Mutations in an antibody Fv designed against acylphosphatase

The starting design is an antibody Fv modelled across a helix and the adjoining strands of an acylphosphatase from Gammaproteobacteria. All structures and binding effects described here are computed, not measured.

Target sequence: MRALRFAVFGRVQGVGFRAFTRRVALRHSLVGWARNCSDGSVDILLVGDRETIEKARADILRGPALSRVERSAALPTPTALPTSDFEVG

Starting design: VH: EVQLVQSGPEVKKPGASIKVSCRASGYSFRLYSITWVRQAPGQGLEWMGWILPLLGTTNSAQKFQGRVTMTTDTSTSTAYMEVRSLRSDDTAVYYCAREDEYDDEGDLKAYWGQGTLVTVSS VL: DIVMTQSPLSLPVTLGQPASISCRSSRGLLYGSGYTFLNWFQQRPGQSPRRLIHNVSNRASGVPDRFSGSGSRTDFTLKISRVEAEDVGVYYCMQDYEFRSTFGQGTKVEIK

Predicted structure:
């Protein structure tokens, strides 16, 4: 797998979750995004090596101290994948 | 590749409990949720709940809250679903299913266990 | 919980003819940037259920082109363009938005 996209639901906005996700992604040399959605969820895309994506996902699901991930759900990856940077939006 | 193998059929009396197992292989067990669904004879599919092994977090359908416990054992890559205080209307085939995943070609893959028939009768 | 309502509940169809199943949700299933948490499942006699469609219209791997999904927000449709003998079974719409999932009542497709 070269890309993984998923939504996280729970207490995941307003708690530093996107910034944390970016730090985790950059530590693992992953590109992609972490985007807040109007329903309170965060839409996350990780692009890189499969083993590295799984390590990052484990850290992301645990989240920063003030967060609580209650559910994740798979989302379809985009046809055009980002090649650089990790966007926070 | 990804396989979910469930425990065999069981016959129980009303008031007893049942614990159905779902042994997973072929993927990083702790990173993907396991969903439980049941189907009574001649009836439709009924979502029971899910568990994310990494965090131990669960959610279950309102009608099952208080009677159903979902757990995992990451050392054996096995999910468990227990129904307590069984009634005859709990007779059903119980399925486990893993969270869907996109493969390297962008196709959605779905993974279900074979089902476990639980019969509750006197 | 989000209620999913299917119509019809029984659908006898002539082999080779089209079939159409409707599903309505009690609230919108659209997520953020255009993903909709609406799925269709098929259960053949004596078999485990399988996902046919996700995100309203996206076929799962190995699902034939004769299956198509459409709809938006709360009103959804599954179509089989030319029913084959192997399509006999029960079809369920299902939502998996947010924290809890629910299935429709099921539509039994059979050859008349």

Numbering is sequential along each chain. Binder residues carry the prefix VH or VL, and unprefixed residues belong to the target. CDR-H1 and CDR-H2 lie against the helix from E54 to R62, while CDR-H3 pairs acidic side chains with R50 and R57 and reaches the loop at L75 and P76. VL shares that loop and covers the strands around F9 and R71. Each mutant is made from, and compared with, the best design so far, termed the incumbent.

The first mutant, VH L54Y, replaces a CDR-H2 leucine resting on A58, L61 and R62. With this mutation, the binder is expected to bind less tightly. The tyrosine keeps A58 and hydrogen-bonds to D59 but leaves L61 and R62, and VH S28 loses its hydrogen bond to E54. The ring probably fits this stretch of helix less well than an aliphatic side chain.

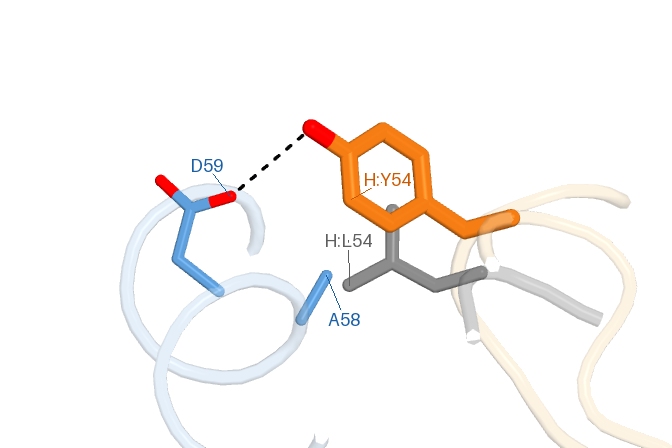
VH L54Y beside A58 and D59, with the old binder laid onto the new pose; close-ups show the old side chain in gray, the new in orange and target residues in blue. These views use one predicted model apiece and draw its polar contacts as dashes; the discussion ignores those that don't recur across predictions.

VH Y102R + VL F37M changes two aromatic residues, the first contacting L75 and P76, the second A73 and L75. The pair is predicted to be highly unfavorable to binding. No reliable pose emerges, so the loss of nonpolar cover around L75 is only a possible explanation.

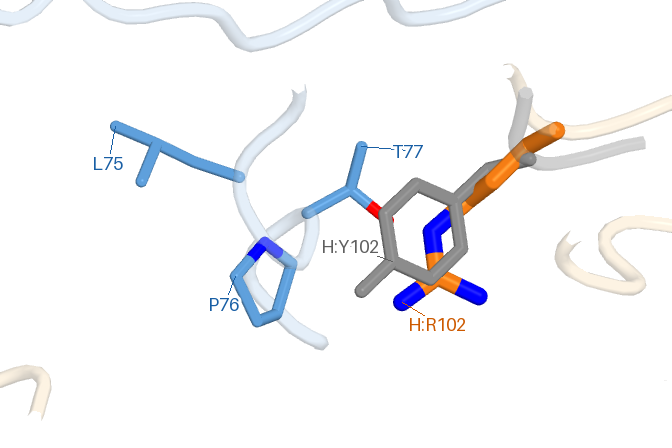
VH Y102R with L75, P76 and T77.

VH Y32L alters a CDR-H1 tyrosine that only grazes R50, E54 and R57. Following this mutation, the modelled complex is more stable, and the mutant becomes the incumbent. The leucine merely brushes R57, which gains a salt bridge with VH E101 and loses a backbone hydrogen bond involving VH L31. The benefit may be indirect, with the smaller residue letting the charges pair.

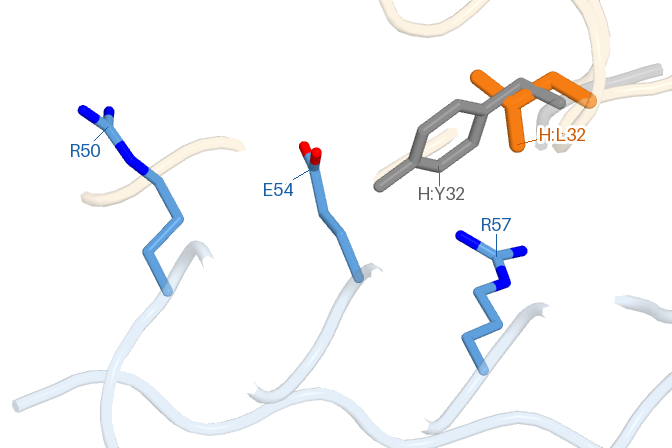
VH Y32L near R50, E54 and R57.

VL G34D adds a side chain at a CDR-L1 glycine with no lasting target contact. Predicted binding improves, and the mutation is kept. The aspartate forms a salt bridge with R5, which gives up a hydrogen bond to VL S33. A carboxylate is plausibly a better partner for this arginine than a neutral serine.

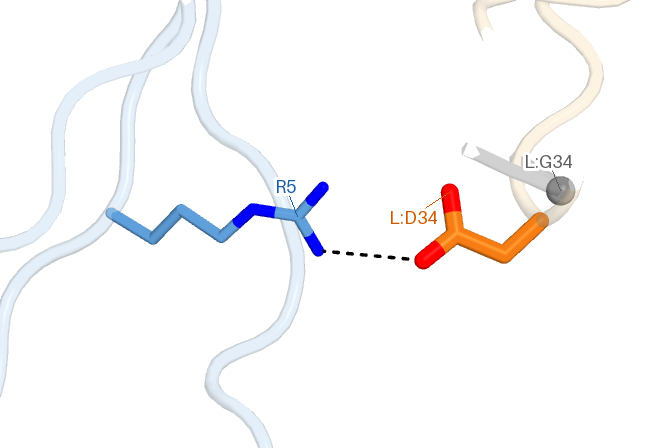
VL G34D beside R5.

VH L54V + VH Y102H changes the leucine on A58, L61 and R62 and the tyrosine now on A74, L75 and P76. When both are introduced into the incumbent, computed binding declines sharply. Histidine retains the tyrosine's partners, but valine scarcely reaches the helix, and a salt bridge between VH D104 and R50 disappears. Shorter reach and a more polar ring could both contribute.

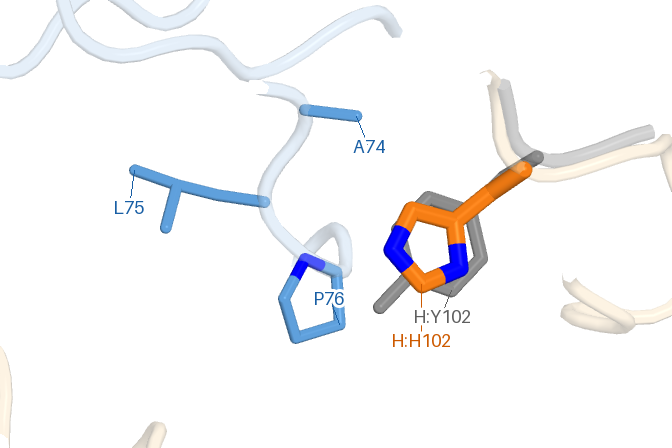
VH Y102H with A74, L75 and P76.

VH L55V shortens a CDR-H2 leucine touching L61, R62 and V69. The binder is expected to bind less tightly. Valine retains only R62, and the lost packing apparently outweighs a new hydrogen bond from VH T57 to the V69 backbone.

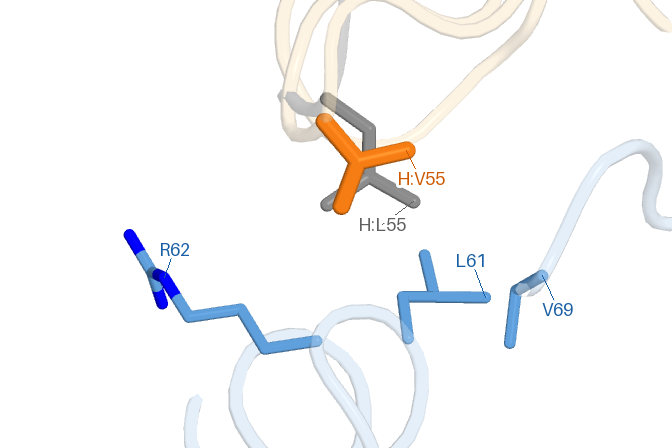
VH L55V near L61, R62 and V69.

VH L55V + VL L29V + VL F99L combines that mutation with changes to a CDR-L1 leucine lacking steady contact and a CDR-L3 phenylalanine on F9, G10 and E70. In the model, the combination seems favorable to binding, and all three are carried forward. VL L99 keeps F9 and E70, VH V55 again touches only R62, and VL V29 stays unengaged. VH T57 bonds to the V69 backbone and now also packs against R68 and E70. Since VH L55V alone is detrimental, one or both VL mutations presumably compensate, perhaps by letting CDR-H2 settle against the strand.

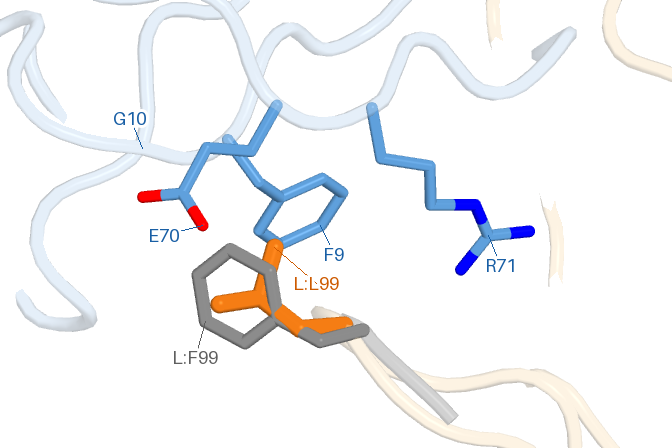
VL F99L with F9, G10, E70 and R71.

VH Y102T replaces the CDR-H3 ring covering A74, L75 and P76. Following this mutation, the complex is predicted to be less stable. Threonine makes only glancing contact with L75 and probably offers too little nonpolar surface for this patch.

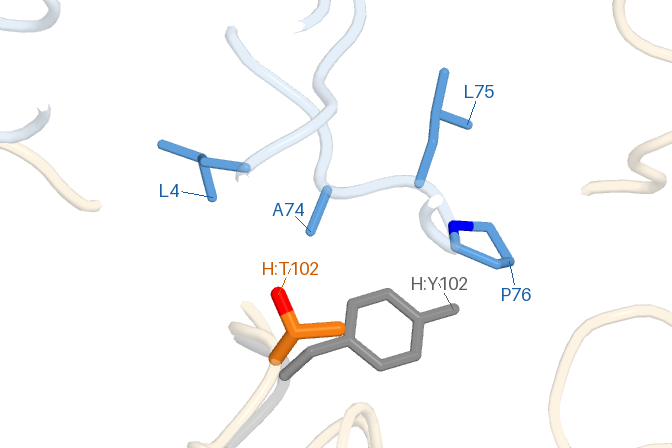
VH Y102T near L4, A74, L75 and P76.

VH L54P + VH Y102T + VL Y35R alters the leucine on A58, L61 and R62 and both tyrosines on L75 and P76. Computed binding worsens greatly. The binder cannot be placed with confidence, leaving its contacts unknown. Proline may distort CDR-H2, while the other mutations may strip packing from the target loop.

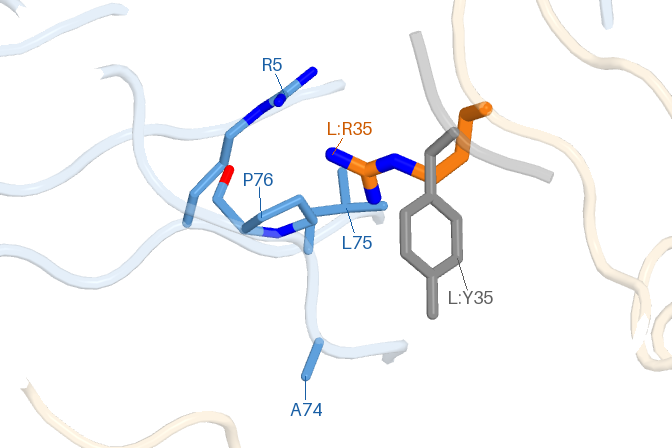
VL Y35R, laid onto the earlier design's pose, with R5, A74, L75 and P76.

VL E98D shortens a CDR-L3 glutamate that lies against F9, sits near the like-charged D39 and makes a backbone hydrogen bond with R71. When it is introduced, predicted binding declines steeply. Of those contacts only the R71 bond remains; VH T57 and VH N59 also lose E70, and VH D104 loses its salt bridge with R2. Aspartate, with its charge nearer the backbone, may disturb how the Fv sits, although the contacts do not establish a cause.

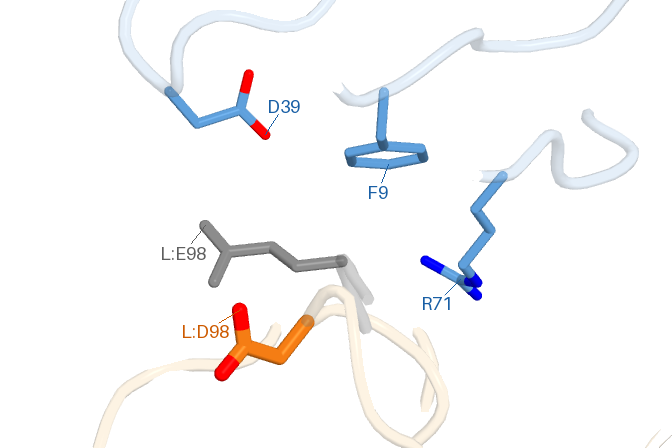
VL E98D with F9, D39 and R71.

VH L31F + VL L99P replaces one leucine on E54 and A58 and another on F9 and E70. With both mutations, the binder is expected to bind far less tightly. Phenylalanine keeps only A58, proline hardly reaches E70 and R71, and the bond from VH S28 to E54 is lost. Poorer fit at the helix, the strands or both could be responsible.

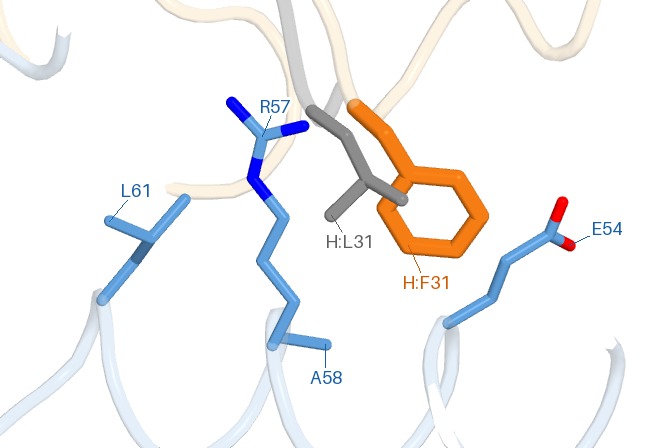
VH L31F beside E54, R57, A58 and L61.

VH D104E lengthens a CDR-H3 aspartate paired with R2 and R50. The mutation seems inconsequential for predicted binding and is not retained. Glutamate preserves both salt bridges and adds packing against R2, suggesting that these flexible arginines accommodate either length of acid.

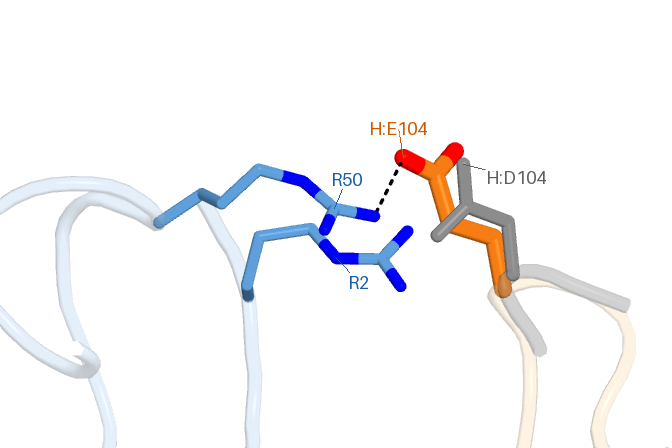
VH D104E with R2 and R50.

VL Y31W + VL Y97N changes two tyrosines. The first covers A7, F9, C37, D39 and L75 and hydrogen-bonds to S41; the second touches F9 and hydrogen-bonds to D39. Following these mutations, the modelled complex is less stable. Tryptophan packs broadly, reaching D43 and bonding to D39 and S41, whereas asparagine only skims F9 and D39. Losing the VL Y97 ring is a plausible cost, but neither mutation is tested alone.

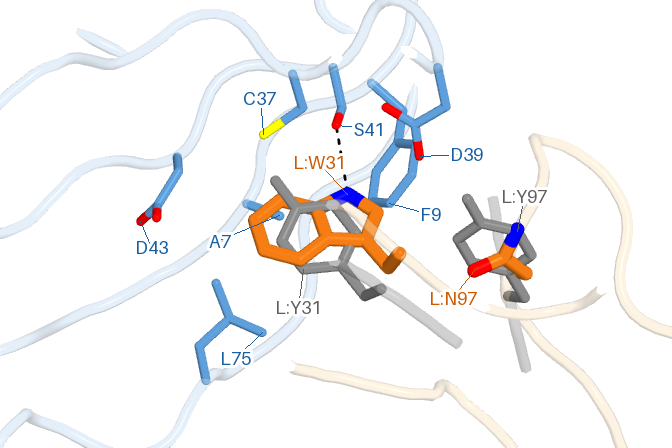
VL Y31W + VL Y97N with A7, F9, C37, D39, S41, D43 and L75.

VH T57I + VL F37M replaces the threonine that lies along R68 to E70 and bonds to the V69 backbone, together with the phenylalanine on A73 and L75. Predicted binding worsens markedly. Both new residues make only marginal contact. Isoleucine has no hydroxyl for the hydrogen bond and methionine no flat ring for packing, so either may contribute.

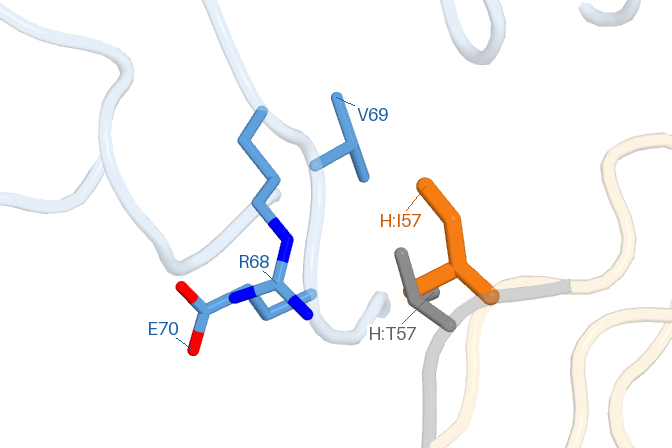
VH T57I beside R68, V69 and E70.

VH Y102I puts an aliphatic residue in place of the tyrosine on A74, L75 and P76. When it is introduced, computed binding holds steady, and the incumbent stays. Isoleucine reaches the same residues, which suggests that nonpolar bulk matters more here than aromaticity.

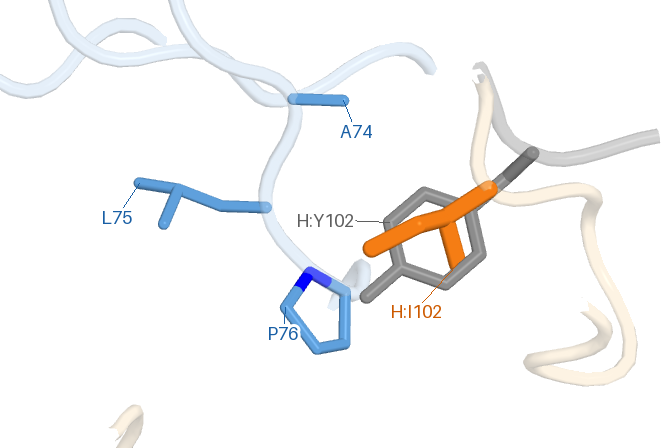
VH Y102I with A74, L75 and P76.

VH S28T + VH L54I changes the CDR-H1 serine hydrogen-bonded to E54 and the leucine on A58, L61 and R62. With these mutations, the binder is expected to bind more tightly, and both are kept. Threonine preserves the bond and adds packing against E54, while isoleucine retains the leucine's partners. The extra methyl group, the altered branching or both may improve the fit to the helix.

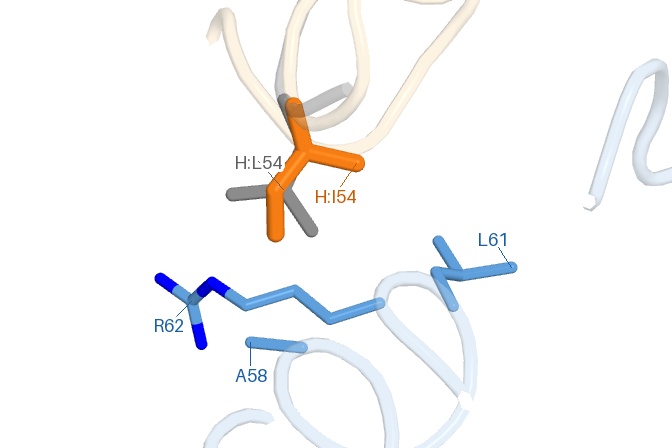
VH L54I beside A58, L61 and R62.

VL E98G removes the side chain lying against F9 and near D39. The mutation appears neutral for predicted binding and is not adopted. The backbone bond with R71 persists, while this position and VL Y97 both lose F9. Relief of repulsion from D39 may offset the lost packing. Aspartate sheds the same contacts at this position, however, so they do not explain its much poorer result.

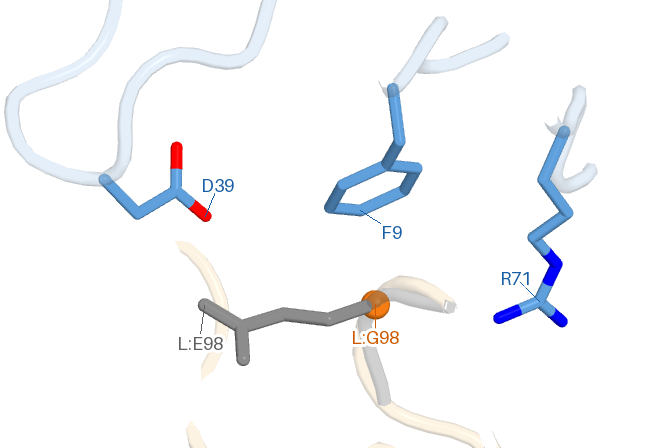
VL E98G with F9, D39 and R71.

The best design overall carries VH S28T + VH Y32L + VH L54I + VH L55V + VL L29V + VL G34D + VL F99L. It is predicted to bind far better than the starting design, and its interface is modelled with confidence.

Final design: VH: EVQLVQSGPEVKKPGASIKVSCRASGYTFRLLSITWVRQAPGQGLEWMGWILPIVGTTNSAQKFQGRVTMTTDTSTSTAYMEVRSLRSDDTAVYYCAREDEYDDEGDLKAYWGQGTLVTVSS VL: DIVMTQSPLSLPVTLGQPASISCRSSRGVLYGSDYTFLNWFQQRPGQSPRRLIHNVSNRASGVPDRFSGSGSRTDFTLKISRVEAEDVGVYYCMQDYELRSTFGQGTKVEIK

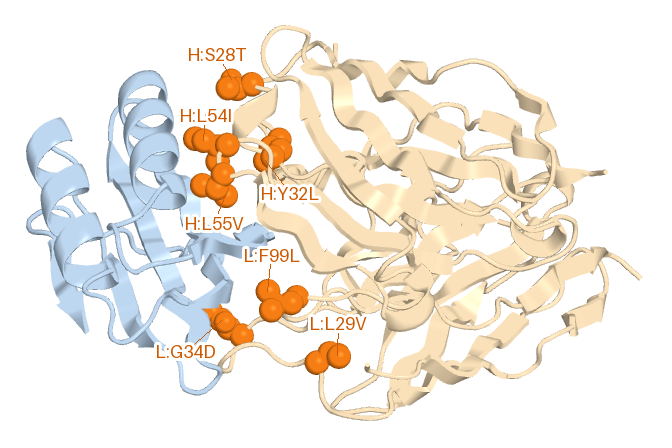
The final complex, with the target in pale blue, the binder in pale orange and side chains that differ from the start as orange spheres.

Against this target, the predictions favor medium-sized aliphatic residues on the helix around A58 and L61, as in VH L31 and VH I54, flanked by hydroxyl groups at VH 28 for E54 and VH 57 for the V69 backbone. The patch from A73 to P76 appears to need substantial nonpolar cover, supplied by tyrosine or isoleucine at VH 102 alongside VL Y35 and VL F37. VL Y31, VL Y97 and VL L99 carry the packing around F9. Acidic residues suit the surrounding arginines: VL D34 for R5, VH E101 for R57, apparently helped by leucine at VH 32, and either acid at VH 104 for R50. The predictions disfavor tyrosine at VH 54, threonine at VH 102, aspartate at VL 98, and VH L55V without its accompanying VL mutations. Prolines in the contacting loops, valine at VH 54, isoleucine at VH 57 and loss of the rings at VL 37 or VL 97 also seem best avoided, although that evidence comes only from combined mutations.